The target is bacterial ribose 5-phosphate isomerase B.

Target sequence: MRIGIGSDHRGFTLKEVLKNFLKKEGHQVVDFGTDSTNSVDYPDYAIPLAEAVARGELDRGILICNTGIGMSIAANKVKGVYAALVYHIDLASYSRLHNNSNVLCMGAEYTPPKKAEEIVKIWLKTSFEGGRHERRINKIRSYEKGEQ

Starting minibinder: VLSLKEQVYELLLREFKRNDDDDADEDDDEADRRRKAARNREKAAEYVRYYDAAGDLQSMADALRARQ

Structure prediction before any mutation:
């Protein structure tokens, strides 16, 4: 897959863990940064990555900050992006099965590197179920169109 | 002379401490600093174990050195 990955300064080390893992799994990885050693602002990374996913330039995105919450909020402002904040392996599965998430958000403070790898593995291999879940997602899509 | 594991561990401690220092309140007391340092040692050890098991210690060292 074509996978974008991004983080703020607190997510750098986990981003590097996951970038290396994704390359070993044969994915094409686009690194959005940060590379800064200074404090940075998470929307500067979340929004460009989310826009690339929404435009179809990337198949999936992964965003990491200290808690993942800010990345989730910012990414979800982009129409067509369904970002899931995932702290547990079950949520990686459910966010795909039920919510068709196309962006994964994680907190570097709370997600050890081995657990983060397992979350990403499951998230990438799990298919959307469709059916009633698609009907519910379509209500969100309708809302997004109506904002203009 | 530090082993590759020890080098990665020290680089991770510097990385995590820099993040804490960038976000620190000037009012942080000594207990807060000790708590953060202990947390950072545990995190660095977790990452070293992960990179050692994955065979990626050199790659992580290179990435962290580029930031120092």
């Amino acid at each position: 897959m074509r996978i974008g990955i991004g983080s703020d300064h607190r997510g750098f080390t986990l981003k590097e863990v996951l970038k290396n893992f994704l390359k070993k799994e044969g994915h094409q990885v686009v690194d959005f940064g940060t590379d800064s050693t200074n404090s940075v602002d998470y929307p500067d990374y979340a929004i460009p990555l989310a826009e690339a996913v929404a435009r179809g330039e990337l198949d999936r995105g992964i965003l990491i900050c200290n808690t993942g919450i800010g990345m989730s909020i910012a990414a979800n402002k982009v129409k067509g992006v369904y970002a899931a904040l995932v702290y547990h392996i079950d949520l990686a599965s459910y966010s795909r099965l039920h919510n068709n998430s196309n962006v994964l958000c994680m907190g570097a403070e709370y997600t050890p590197p081995k657990k983060a790898e397992e979350i990403v593995k499951i998230w990438l291999k799990t298919s959307f179920e469709g059916g009633r879940h698609e009907r519910r997602i379509n209500k969100i899509r309708s809302y997004e169109k109506g904002e203009q | 002379v530090l082993s590759l594991k020890e080098q990665v561990y020290e680089l991770l401690l510097r990385e995590f401490k820099r993040n804490d220092d960038d976000d620190a309140d000037e009012d942080d007391d000594e207990a807060d600093r000790r708590r953060k340092a202990a947390r950072n040692r545990e995190k660095a050890a977790e990452y070293v174990r992960y990179y050692d098991a994955a065979g990626d210690l050199q790659s992580m060292a290179d990435a962290l050195r580029a930031r120092q």

All structures and binding outcomes here are predictions from modeled complexes, not measurements.

Round 1 makes L12P in the binder's first helix, where Leu12 grazes target Thr13. With the starting design as the baseline, L12P sharply lowers predicted affinity and is dropped. The binder can no longer be placed on the target with confidence. Proline lacks a backbone NH and probably disrupts the helix.

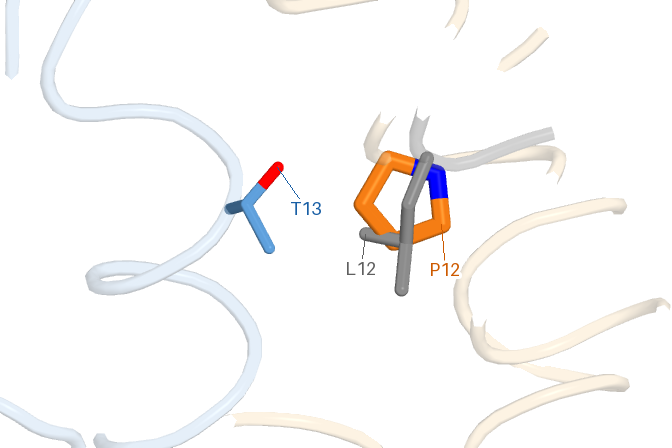
L12P beside target Thr13, with the old side chain gray, the new one orange and the target blue. The close-ups each come from a single predicted structure, whose polar contacts are dashed; the description keeps to bonds found in a majority of the models.

Round 2 makes Y47Q in the second helix, where Tyr47 rests against target Thr13, Val17 and Pro113. Predicted binding goes far down, so tyrosine stays. No reliable arrangement of the complex emerges, which suggests that this largely nonpolar patch needs a large ring to cover it.

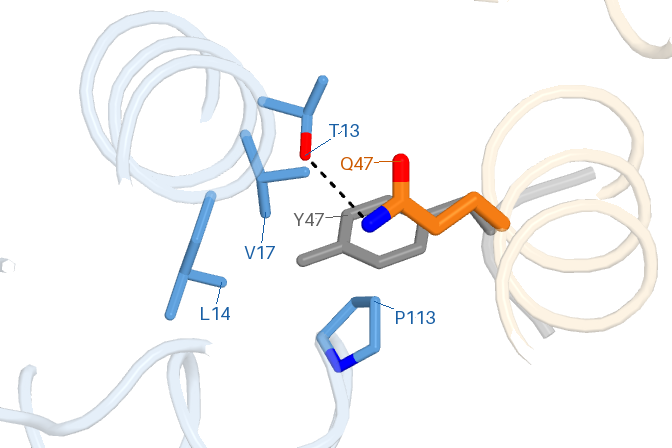
Y47Q with target Thr13, Leu14, Val17 and Pro113.

Round 3 makes D22L in the first helix, where Asp22 only skims target Thr37, Asn38 and Ser39. The prediction is a large improvement, and D22L is carried forward. Leu22 settles against Asn38 and Ser39 in that target loop, probably because leucine can fill the space without the cost of burying a charge.

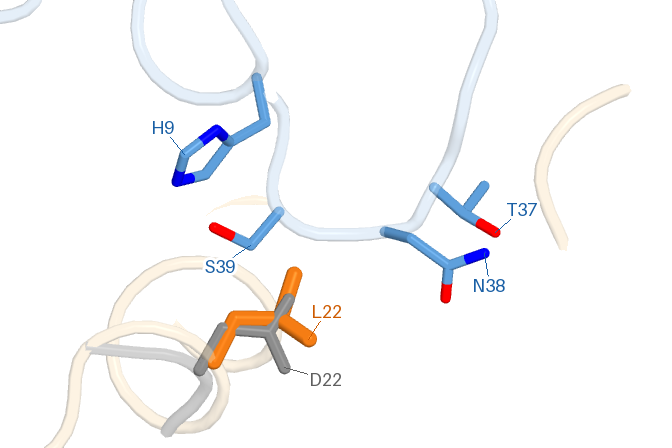
D22L with target His9, Thr37, Asn38 and Ser39.

Round 4 makes E15L+Y50I. Glu15, in the first helix, brushes target His9, Phe12 and Thr13. Tyr50, in the second, lies against target Val17, Pro113, Lys114 and Glu117, hydrogen-bonding to the glutamate. The modeled interface is far worse than that of the best design so far, and both are dropped. Leu15 makes little contact, while Ile50 keeps the same neighbors without the hydrogen bond. Losing tyrosine may be the cause, but neither mutation is isolated.

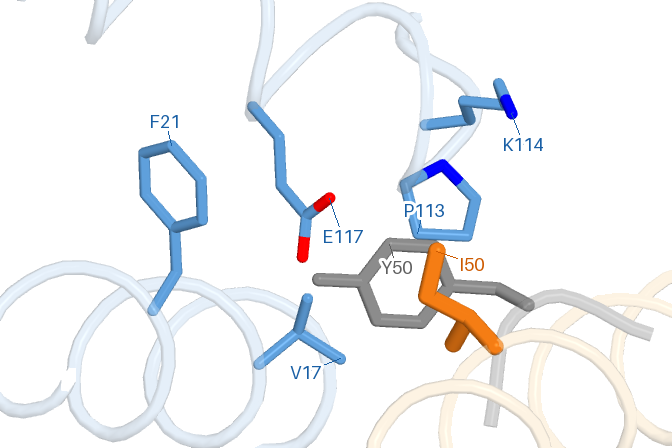
Y50I with target Val17, Phe21, Pro113, Lys114 and Glu117.

Round 5 makes D29T at a binder loop position with no lasting target contact. Predicted affinity stays near baseline, and Asp29 is retained. Threonine makes no lasting contact either, which probably explains the indifference.

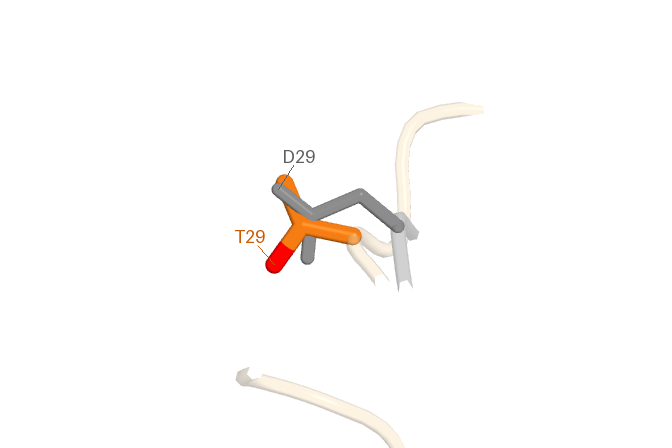
D29T, with no target residue near enough to draw.

Round 6 makes L12Y, again replacing the leucine that grazes target Thr13. Predicted binding goes down, so leucine stays. Tyr12 presses on that threonine and binder Tyr47 gains hydrogen bonds, but those from binder Tyr50 and Ala54 to target Glu117 and Lys24 disappear. The larger ring may shift the binder, at a cost elsewhere.

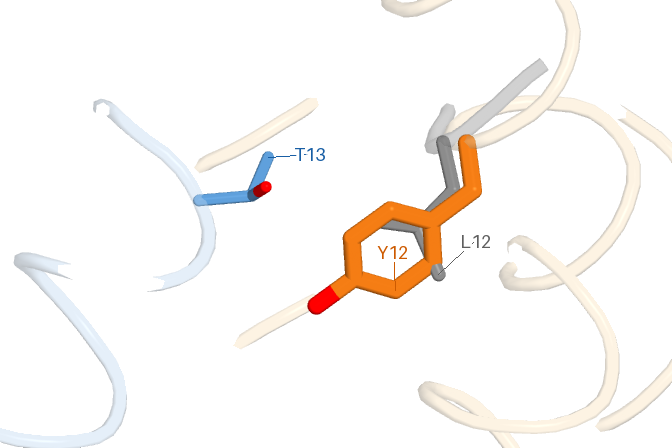
L12Y beside target Thr13.

Round 7 makes K43R in the second helix, where Lys43 forms a salt bridge with target Glu109. The prediction is a wash, and lysine stays. Arg43 keeps the bridge and adds packing, while binder Arg39 gains a hydrogen bond to that glutamate's backbone and moves away from target Arg10. Either positive side chain seems to serve.

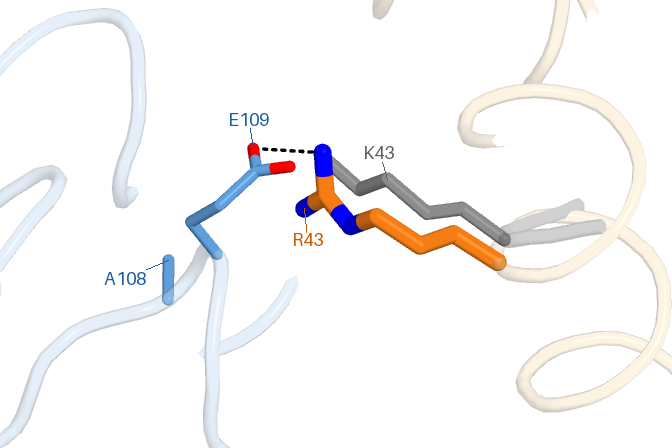
K43R with target Ala108 and Glu109.

Round 8 makes Y47V+R67H. Tyr47 covers target Thr13, Val17 and Pro113. Arg67, in the third helix, lies on target Phe12 and Thr37 and hydrogen-bonds to the target backbone at Asp35 and Ser36. The interface is predicted to be far worse than that of the best design so far, and the pair is dropped. Val47 reaches only target Thr13, and His67 loses the bond to target Asp35. Either shorter side chain could be responsible.

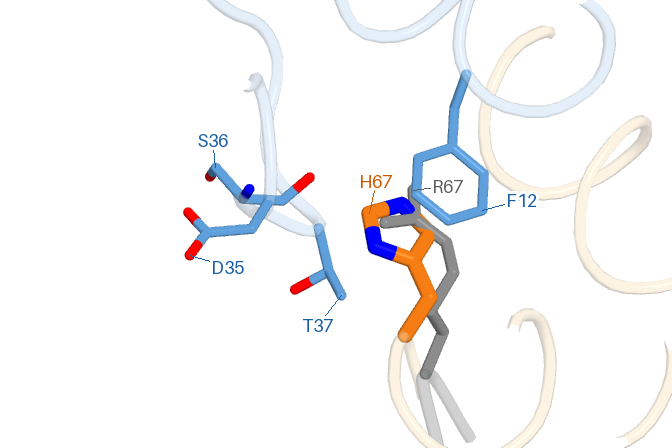
R67H with target Phe12, Asp35, Ser36 and Thr37.

Round 9 makes Y50E, replacing the ring that spans target Val17, Pro113, Lys114 and Glu117. Relative to the best design so far, it lowers predicted affinity and is dropped. Glu50 touches only target Pro113 and Glu117 and lacks the hydrogen bond. Reduced packing and repulsion between the glutamates probably both contribute.

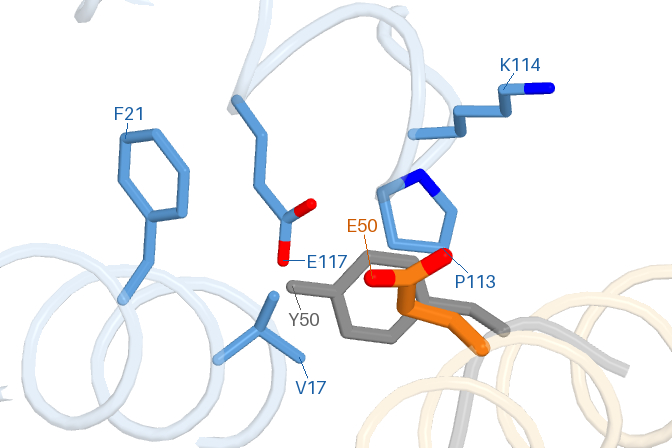
Y50E with target Val17, Phe21, Pro113, Lys114 and Glu117.

Round 10 makes S59M in the third helix, where Ser59 just reaches target Asn20. Predicted binding stays put, and serine is retained. Methionine makes the same glancing contact, so its extra length apparently finds nothing to bury.

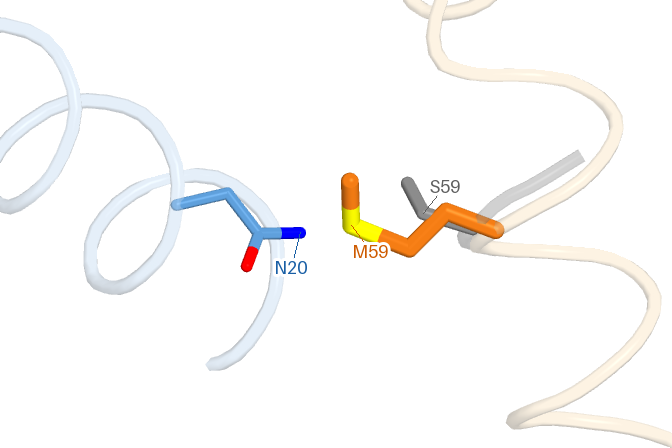
S59M beside target Asn20.

Round 11 makes L12V+R67K. Leu12 grazes target Thr13, and Arg67 bonds to the target backbone at Asp35 and Ser36. The prediction is an impairment, and neither is kept. Val12 has no lasting contact, while Lys67 lies against target Phe12, Asp35 and Thr37 without either hydrogen bond. Charge alone may not replace arginine's multiple donors, although valine could share the blame.

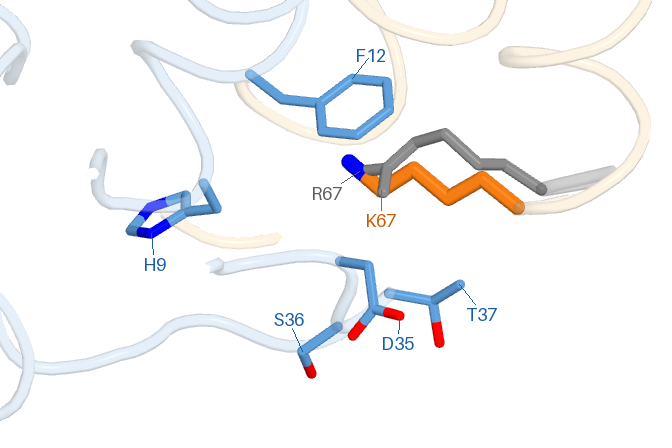
R67K with target His9, Phe12, Asp35, Ser36 and Thr37.

Round 12 makes V1S at the binder's N-terminus, which has no lasting target contact. The modeled interface is better than that of the best design so far, so V1S joins D22L. Ser1 does not engage the target either. Binder Arg39 gains a hydrogen bond to the backbone of target Glu109 and moves away from the like charge of target Arg10. That shift brings no benefit in round 7, so the contacts leave this gain unexplained.

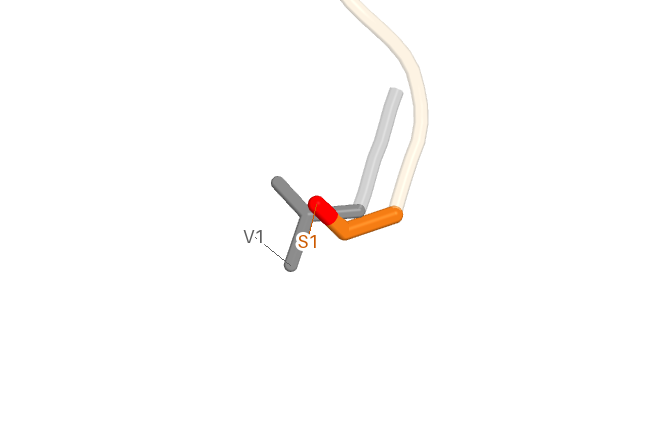
V1S, with no target residue near enough to draw.

Round 13 makes R67F, replacing the arginine that lies on target Phe12 and Thr37 and bonds to target Asp35 and Ser36. It lowers predicted affinity far below the current baseline, and arginine stays. Phe67 touches all four residues but cannot donate hydrogen bonds, and the shift of binder Arg39 reverses. Packing alone seems insufficient on this loop, consistent with the histidine and lysine variants.

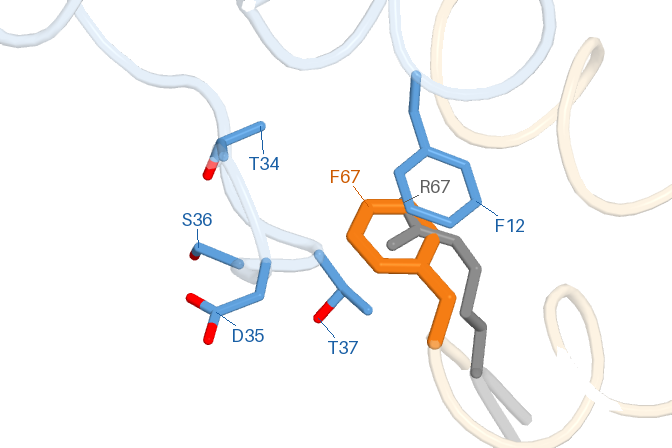
R67F with target Phe12, Thr34, Asp35, Ser36 and Thr37.

Round 14 makes D23Q in the first helix, where Asp23 hydrogen-bonds to target His9 and forms a salt bridge with target Arg10. Predicted binding goes down, so aspartate stays. Gln23 still touches the arginine but loses both polar interactions, and binder Asn19 and Arg39 each lose a hydrogen bond. The missing negative charge is a plausible cause.

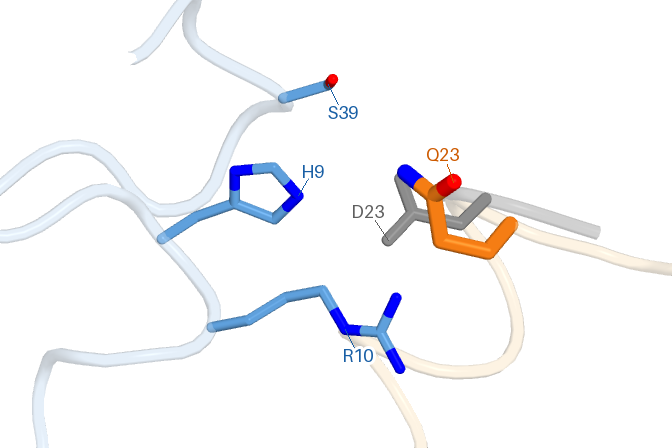
D23Q with target His9, Arg10 and Ser39.

Round 15 makes D25P+Y51L. Asp25 sits in a binder loop without lasting target contact, and Tyr51, in the second helix, leans on target Val17. The prediction is an improvement, and both are carried forward. Pro25 stays out of the interface and Leu51 only brushes the valine. Elsewhere, binder Leu12 and Phe16 close onto target Thr13, and binder Ser59 hydrogen-bonds to target Asn20. A stiffer loop or a smaller side chain may help the binder settle, but their effects cannot be separated.

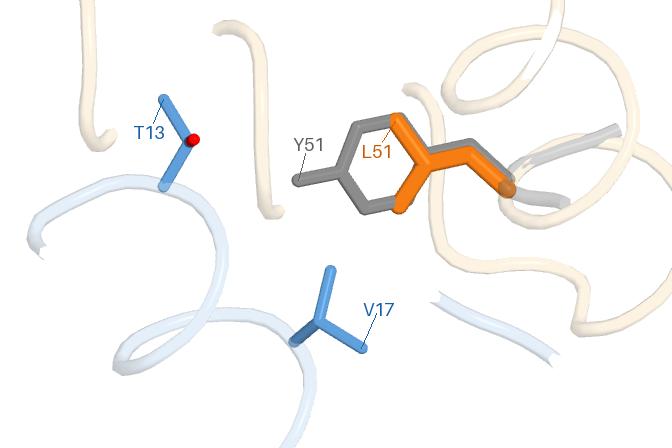
Y51L with target Thr13 and Val17.

Round 16 makes A54S in the second helix, where the backbone of Ala54 hydrogen-bonds to target Lys24. The modeled interface is about equal to that of the best design so far, and alanine stays. Ser54 keeps the bond, presumably because it does not depend on the side chain.

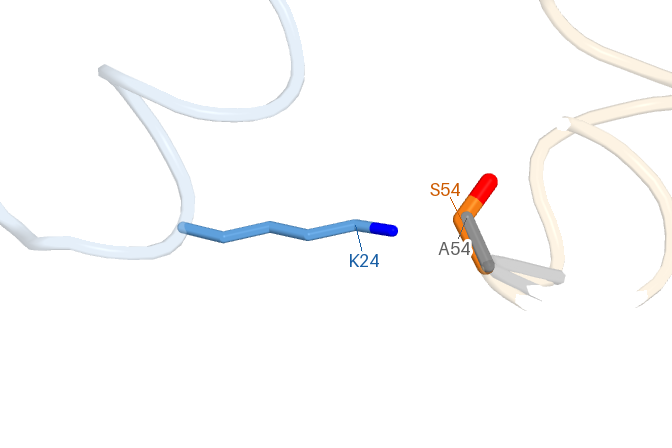
A54S beside target Lys24.

Round 17 makes D23E, lengthening the side chain that pairs with target His9 and Arg10. It keeps predicted affinity near baseline and is not adopted. Glu23 loses the same hydrogen bonds as the glutamine variant, including those of binder Asn19 and Arg39, yet retains the salt bridge. The comparison suggests that charge matters most here.

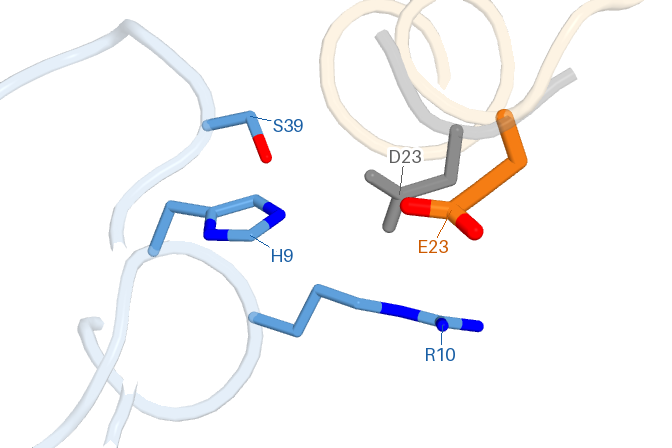
D23E with target His9, Arg10 and Ser39.

The best design overall carries V1S+D22L+D25P+Y51L. Its interface is modeled with confidence, and it is predicted to bind far better than the start.

Final sequence: SLSLKEQVYELLLREFKRNDDLDAPEDDDEADRRRKAARNREKAAEYVRYLDAAGDLQSMADALRARQ

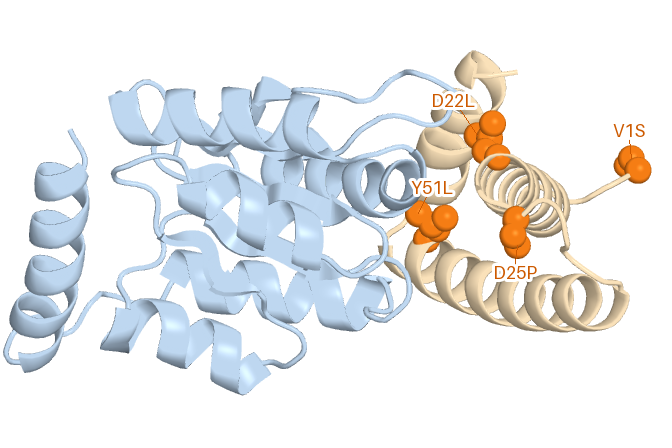
The final complex, with the target pale blue, the binder pale orange and side chains that differ from the start as orange spheres.

Against this target, the predictions favor tyrosines at binder positions 47 and 50 to cover target Val17 and Pro113, with the second also bonding to target Glu117. Along the target loop from Asp35 to Ser39, they favor arginine at binder position 67 for hydrogen bonds to the backbone, and leucine over aspartate at 22 for packing.

They also favor matched charges: either acid at binder position 23 opposite target Arg10, and lysine or arginine at 43 opposite target Glu109. Binder Asp20, Arg39 and Asp56 add salt bridges to target Arg10, Glu109 and Lys24, respectively, though their importance is untested. Binder Ser1 and the pair of Pro25 and Leu51 are favored for less clear reasons. The predictions argue against proline or tyrosine at binder position 12, smaller nonaromatic side chains at 47 and 50, removing the charge at 23, and giving up hydrogen bonds at 67.